Interviewer: What surface does the binder cover on our target, a putative phage protein from Pectinatus thought to be involved in DNA packaging?

Designer: A mostly helical face, with a hydrophobic patch bordered by charged side chains. Two binder helices lie against it. Every structure and binding change here is a computed prediction, not an observation.

Interviewer: The target sequence is: MIVEITETKTYLRVDGDYDDALIKGLMLAGQEICLGILRVEESEADAKNEQLRTAIFYAVSYLYEHREEADHAALVRTLKALLSSIRKEAF

The starting binder is: MTEEQKKRIRKAVHQFDSAVYEAFFEILLAIEDDEEKRREVRRLIRDFNDASDDFVDEVERIINQ

Co-folded model of the target and the binder:
């Protein structure tokens, strides 16, 4: 997993363990969306990518605070923008 | 085509994309740590991103002549 639960909770300003299962699920979901956008495997991404980490934190934060009213297309558009400097071009 | 008609079409496309991405997020939350299933959903997300980008491009071409 590209980000860890403890640093993610720090980003979210969450102090307790009550939401750990939800936060882990959002971390995995955010990761998979971002990897799909980047067109890369998880192992390729793990070695290199602070912008990917930032995008995952953003996705988790957005969904943690807005899940019932989330605009998922707008979220993905924002993630694409955050990841645009590192998107791999096909040859 | 009028600008209002173009806006309505773009809104419909946005709403469809949002429904599909919501389904992907719900599926990912449901499958938790199953790496094989996550990889399968990641592939579907990639394929949908490509198809949606192509669809949006074609819609824009048609409505703008």
């Amino acid at each position: 997993m590209i980000v860890e639960i403890t640093e993610t909770k720090t980003y979210l300003r969450v102090d307790g363990d009550y939401d750990d299962a939800l936060i882990k699920g959002l971390m995995l979901a955010g990761q998979e969306i971002c990897l799909g956008i980047l067109r890369v495997e998880e192992s390729e991404a793990d070695a290199k990518n602070e912008q990917l980490r930032t995008a995952i934190f953003y996705a988790v934060s957005y969904l943690y605070e807005h899940r019932e009213e989330a605009d998922h297309a707008a979220l993905v558009r924002t993630l694409k923008a955050l990841l645009s400097s590192i998107r791999k071009e096909a040859f | 085509m009028t600008e209002e008609q173009k806006k309505r079409i773009r809104k419909a496309v946005h709403q469809f994309d949002s429904a599909v991405y919501e389904a992907f997020f719900e599926i990912l939350l449901a499958i938790e740590d199953d790496e094989e299933k996550r990889r399968e959903v990641r592939r579907l997300i990639r394929d949908f991103n490509d198809a949606s980008d192509d669809f949006v491009d074609e819609v824009e071409r048609i409505i703008n002549q």

Each step mutates the current lead, initially this binder. Arg46, in its second helix, rests against the target's Gly36 and Arg39. Is Arg46Phe expected to increase affinity?

Designer: No, a large decrease is expected. Phenylalanine keeps those contacts and adds the target's Val40, so lost contact doesn't explain it. This polar edge may suit a long, flexible, positive side chain better than a rigid ring.

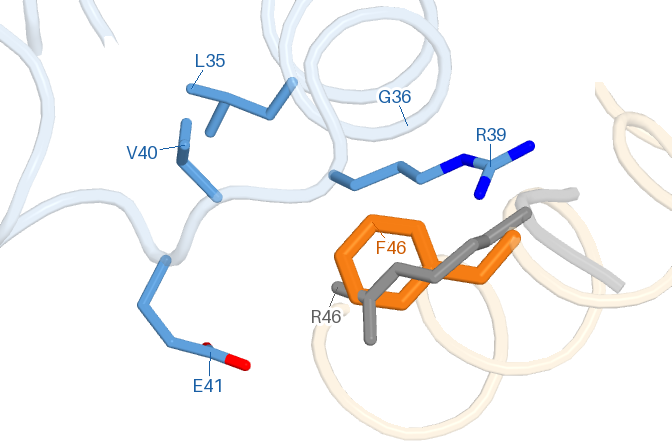
Arg46Phe near the target's Gly36, Arg39 and Val40, with the old side chain gray, the new one orange and target residues blue. Each close-up shows one of several predicted models, with close polar atoms joined by dashes; a bond that most other predictions lack is treated as absent in the text.

Interviewer: His14, in the binder's first helix, hydrogen-bonds to the target's Asp71 and Arg77 and sits against Ala73 and Ala74. Would His14Glu make the binder better?

Designer: Probably not; it looks worse. Glutamate forms a salt bridge with Arg77 but gives up the other contacts, and the binder's Ser18 and Tyr21 lose hold of the target's His72. Histidine seems better suited to sitting between an acid and a base.

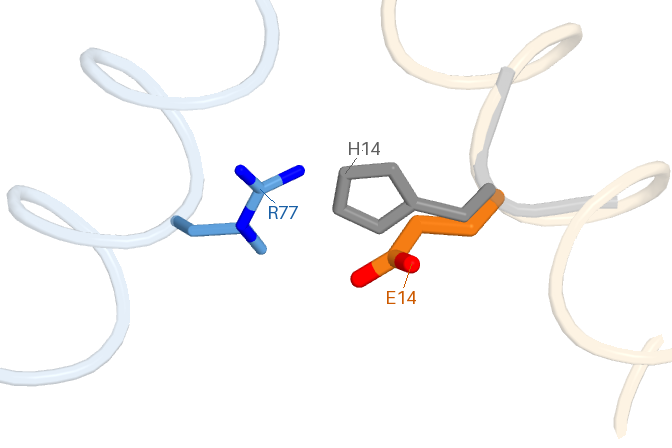
His14Glu beside the target's Arg77, with the old binder overlaid on the new pose.

Interviewer: The binder's Arg38 lies against the target's Leu28 and forms a salt bridge with its Glu32. What happens to binding with Arg38Lys?

Designer: It is predicted to weaken. Lysine still touches Leu28 but loses Glu32. The charge is unchanged, so arginine's reach and broad, hydrogen-bonding tip probably matter.

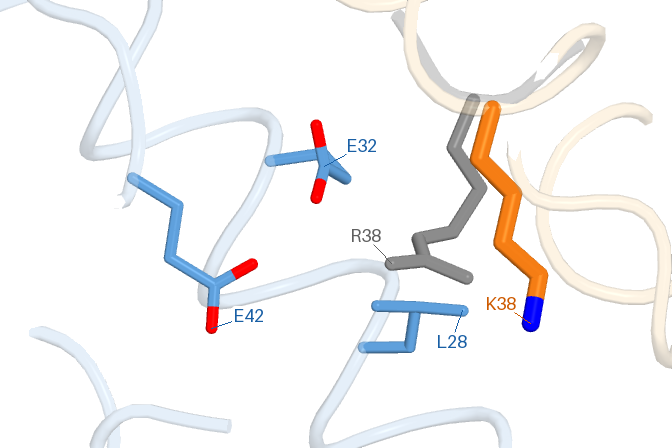
Arg38Lys with the target's Leu28, Glu32 and Glu42.

Interviewer: The binder's own Leu28 nestles against the target's Ala29, Glu32 and Ile33. Is Leu28Tyr expected to raise affinity?

Designer: No, a decrease is expected. Tyrosine touches the same residues, so the contacts give no clear reason. Its larger, flatter ring may fit less comfortably.

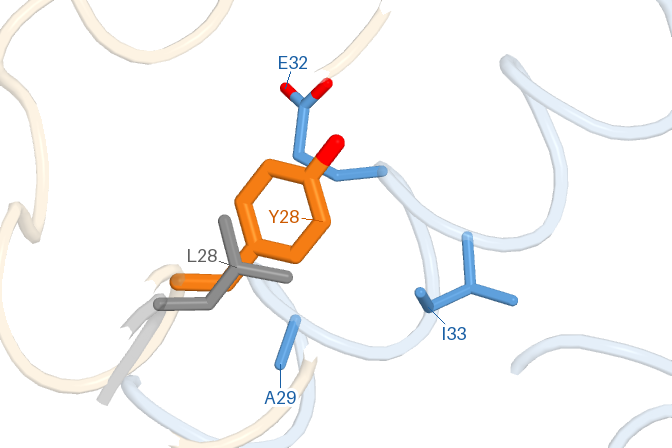
Leu28Tyr against the target's Ala29, Glu32 and Ile33.

Interviewer: Asp53, in the binder's second helix, makes a salt bridge with the target's Lys80. Would Asp53Tyr be an improvement?

Designer: Probably not; it looks far worse. Tyrosine finds no lasting contact with the target. The binder's Arg46 gains a salt bridge to the target's Glu41, but that apparently cannot make up for removing the acid beside Lys80.

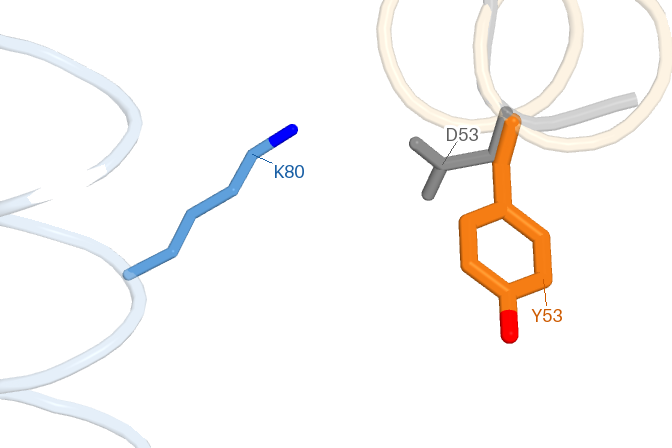
Asp53Tyr near the target's Lys80.

Interviewer: The binder's Glu22 leans on the target's His72. What happens if we go with Glu22Lys?

Designer: Nothing really; predicted binding is roughly unchanged, and the starting design stays the lead. Lysine leans on His72 too, which suggests this contact cares little about the sign of the charge.

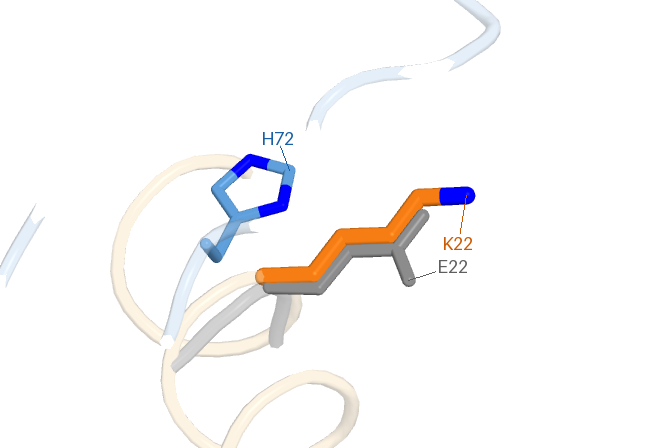
Glu22Lys beside the target's His72.

Interviewer: Ile45, in the binder's second helix, touches the target's Ile33. Is Ile45Val expected to increase affinity?

Designer: Yes, an increase is expected, and this becomes the current lead. Valine keeps the Ile33 contact. Meanwhile the binder's Leu29 reaches the target's Ala29, and its Asn49 hydrogen-bonds to the target's Lys80. A side chain one carbon smaller may let the helices settle more snugly.

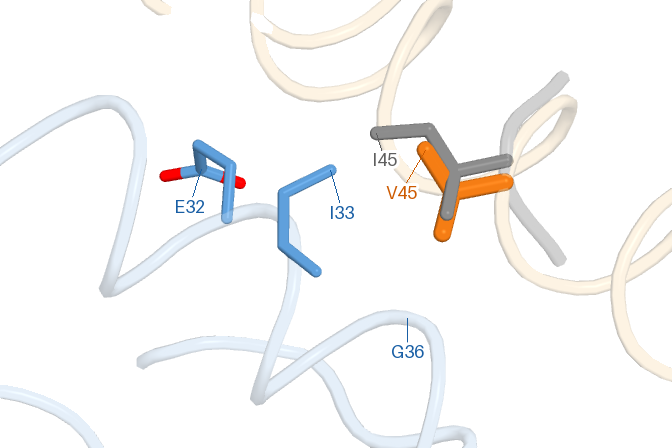
Ile45Val with the target's Glu32, Ile33 and Gly36.

Interviewer: In this lead, the binder's Asp53 pairs with both Lys80 and Arg87 of the target. Would Asp53Glu make it better?

Designer: Probably, yes; the prediction improves, so we carry it forward alongside Val45. The salt bridge partners are the same, but glutamate's extra length may let it meet them at a more comfortable distance.

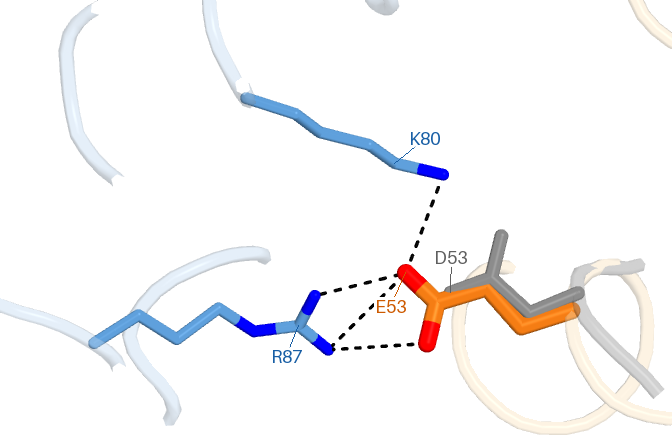
Asp53Glu with the target's Lys80 and Arg87.

Interviewer: Asp17, in the binder's first helix, only grazes the target's Ala73. What does Asp17Lys do to binding?

Designer: Very little in the prediction, so the lead keeps Asp17. Lysine is just as marginally in touch with Ala73, and a position so peripheral can apparently take either charge.

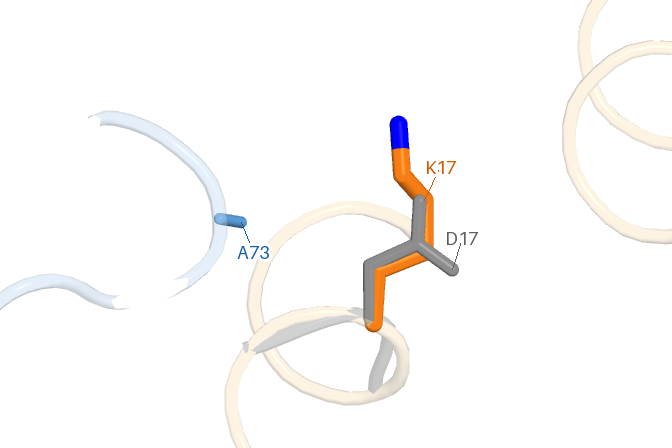
Asp17Lys near the target's Ala73.

Interviewer: The binder's Asn49 has that hydrogen bond to the target's Lys80. Is Asn49Asp expected to strengthen binding?

Designer: No, a decrease is expected, even though aspartate forms salt bridges with the target's Arg39 and Lys80. The contacts don't explain this. Perhaps another acid beside the binder's Asp50 and Glu53 costs more in repulsion and lost hydration than it returns.

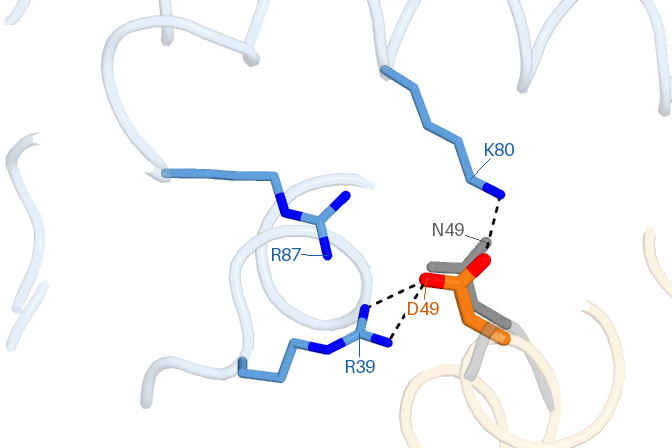
Asn49Asp among the target's Arg39, Lys80 and Arg87.

Interviewer: Tyr21, in the binder's first helix, rests on the target's His72 and Val76. Would Tyr21Met help?

Designer: Probably not; it looks much worse. Methionine touches both and adds the target's Ile33, while the binder's Asn49 loses its hydrogen bond to Lys80. I suspect a flexible chain cannot replace the broad, rigid face of the ring.

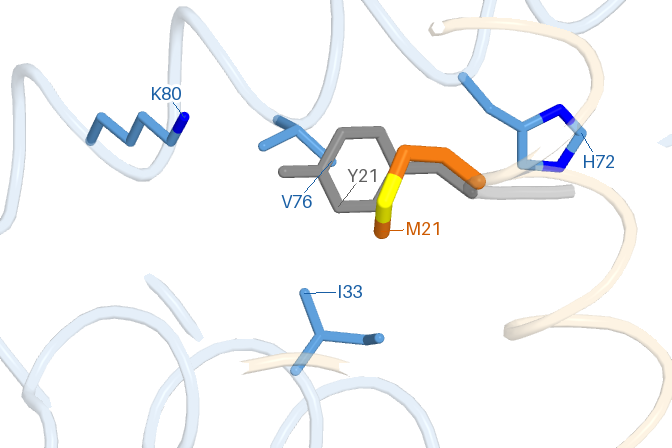
Tyr21Met with the target's Ile33, His72, Val76 and Lys80.

Interviewer: The binder's Glu53 bridges to the target's Lys80 and Arg87. What happens with Glu53Tyr?

Designer: Predicted binding gets much weaker. Both salt bridges vanish, and tyrosine again settles on nothing. As with Asp53Tyr, this basic patch appears to need a negative partner.

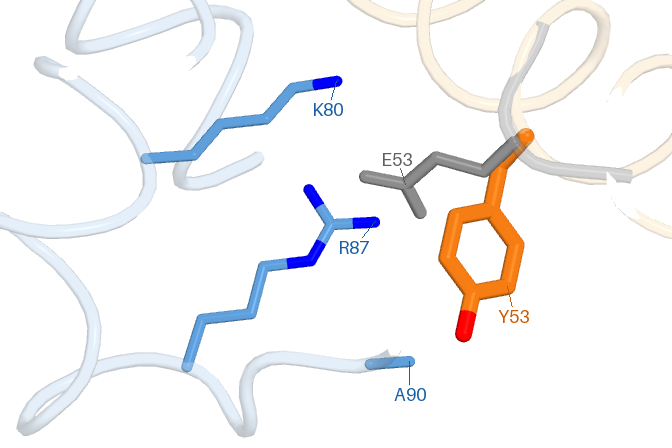
Glu53Tyr near the target's Lys80, Arg87 and Ala90.

Interviewer: The binder's Arg46 still lies against the target's Gly36 and Arg39. Is Arg46Asp expected to increase affinity?

Designer: No, a large decrease is expected. Aspartate gains a salt bridge with Arg39 but leaves Gly36, and the binder's Asn49 loses its bond to Lys80. Since phenylalanine also fares badly, arginine's combination of length and positive charge may be what counts, though the contacts don't settle it.

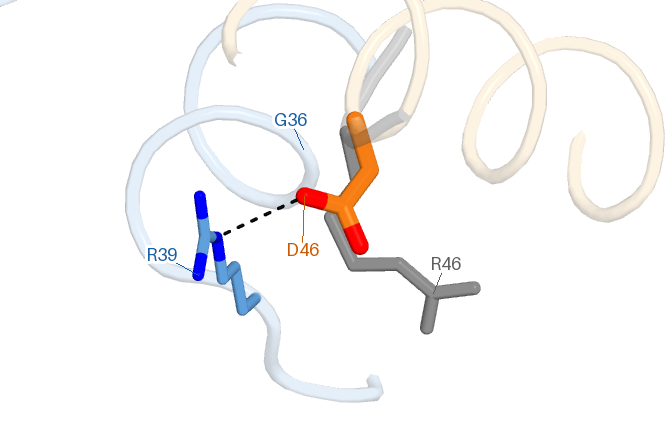
Arg46Asp beside the target's Gly36 and Arg39.

Interviewer: The lead retains Asn49, hydrogen-bonded to the target's Lys80. Would Asn49Thr make the binder better?

Designer: Probably, yes; it is predicted to bind more tightly and becomes the current lead. Threonine only brushes the target's Lys80 and Arg87, but the binder's Glu53 gains a salt bridge with the target's Arg39. A compact, neutral residue here may leave Glu53 freer to engage the basic patch.

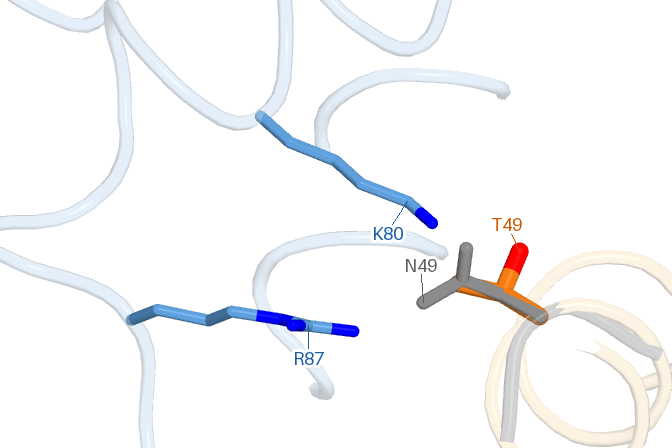
Asn49Thr near the target's Lys80 and Arg87.

Interviewer: Returning to the binder's Tyr21, on the target's His72 and Val76, what happens with Tyr21Lys?

Designer: Binding weakens sharply in the model. Lysine touches the target's His72, Ala73 and Val76, but the binder's His14 slips off Ala73 and Ala74, and its Val45 off Gly36. As with methionine, losing the ring seems to unsettle contacts elsewhere, and a charge beside Val76 may add to the cost.

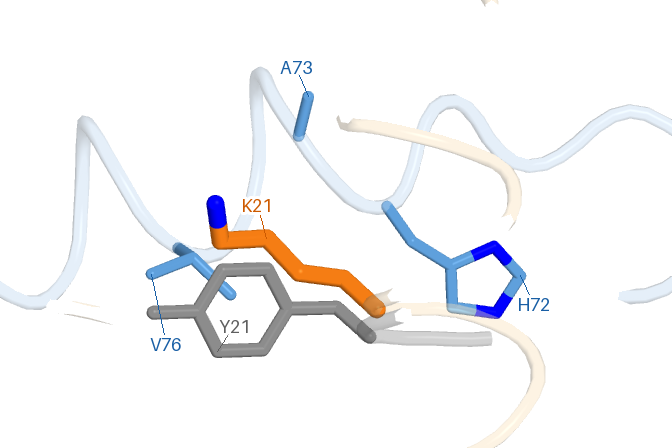
Tyr21Lys with the target's His72, Ala73 and Val76.

Interviewer: The binder's Glu53 now pairs with the target's Arg39, Lys80 and Arg87. Is Glu53Asp expected to raise affinity?

Designer: No, a decrease is expected. Aspartate holds Lys80 and Arg87 but loses Arg39. That agrees with the earlier swap in the other direction and suggests that reach matters as well as charge.

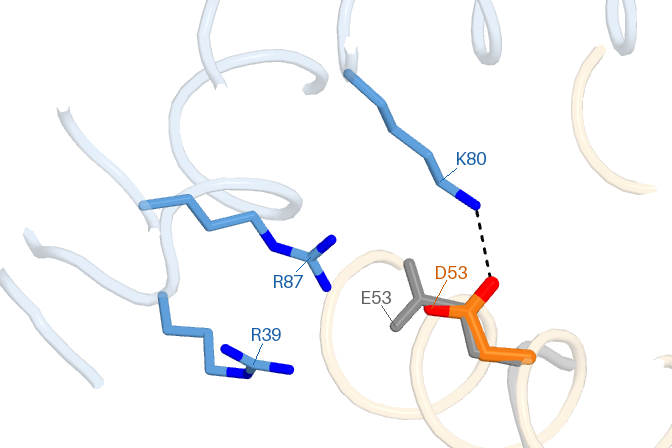
Glu53Asp among the target's Arg39, Lys80 and Arg87.

Interviewer: The binder's His14 still hydrogen-bonds to the target's Asp71 and Arg77, resting on Ala73 and Ala74. Would His14Arg be better?

Designer: Probably not; it looks worse. Arginine loses those contacts and puts a positive charge close to Arg77, while the binder's Tyr21 comes off the target's His72. Neither charged replacement matches histidine, whose compact ring can both donate and accept hydrogen bonds.

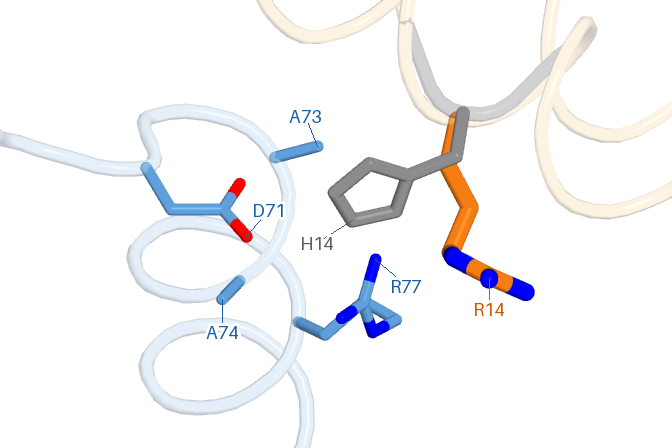
His14Arg with the target's Asp71, Ala73, Ala74 and Arg77.

Interviewer: Which design comes out best overall?

Designer: The one carrying Ile45Val, Asn49Thr and Asp53Glu. It is predicted to bind far better than the start, with a confidently modelled interface.

Its sequence is: MTEEQKKRIRKAVHQFDSAVYEAFFEILLAIEDDEEKRREVRRLVRDFTDASEDFVDEVERIINQ

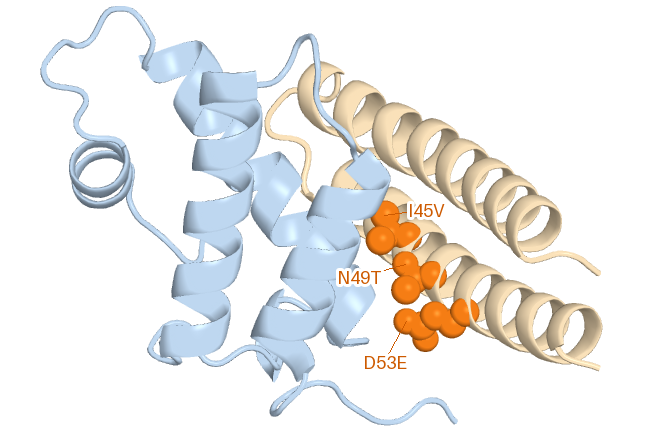
The final complex, with the target pale blue, the binder pale orange and side chains that differ from the start as orange spheres.

Interviewer: So what does this target want from a binder?

Designer: The predictions favor a closely fitted hydrophobic center. The binder's Phe25, never varied here, sits against the target's Ala29, Ile33, Leu63, His72 and Leu75. Around it, the binder does best with an aromatic tyrosine at 21, leucine at 28 and a small valine at 45.

At the edges, they favor histidine at binder position 14 for the target's Asp71 and Arg77, arginine at 38 for its Glu32, and arginine at 46 over its Gly36. The target's Arg39, Lys80 and Arg87 are best met by glutamate at binder position 53, with neutral threonine at 49. Positions 17 and 22 tolerate charge reversal.

They argue against bulky rings at binder positions 28, 46 and 53, flexible chains at 21, lysine at 38, and glutamate or arginine at 14. A new salt bridge is no guarantee either: acids at 14, 46 and 49 each make one, yet all lower the predicted affinity.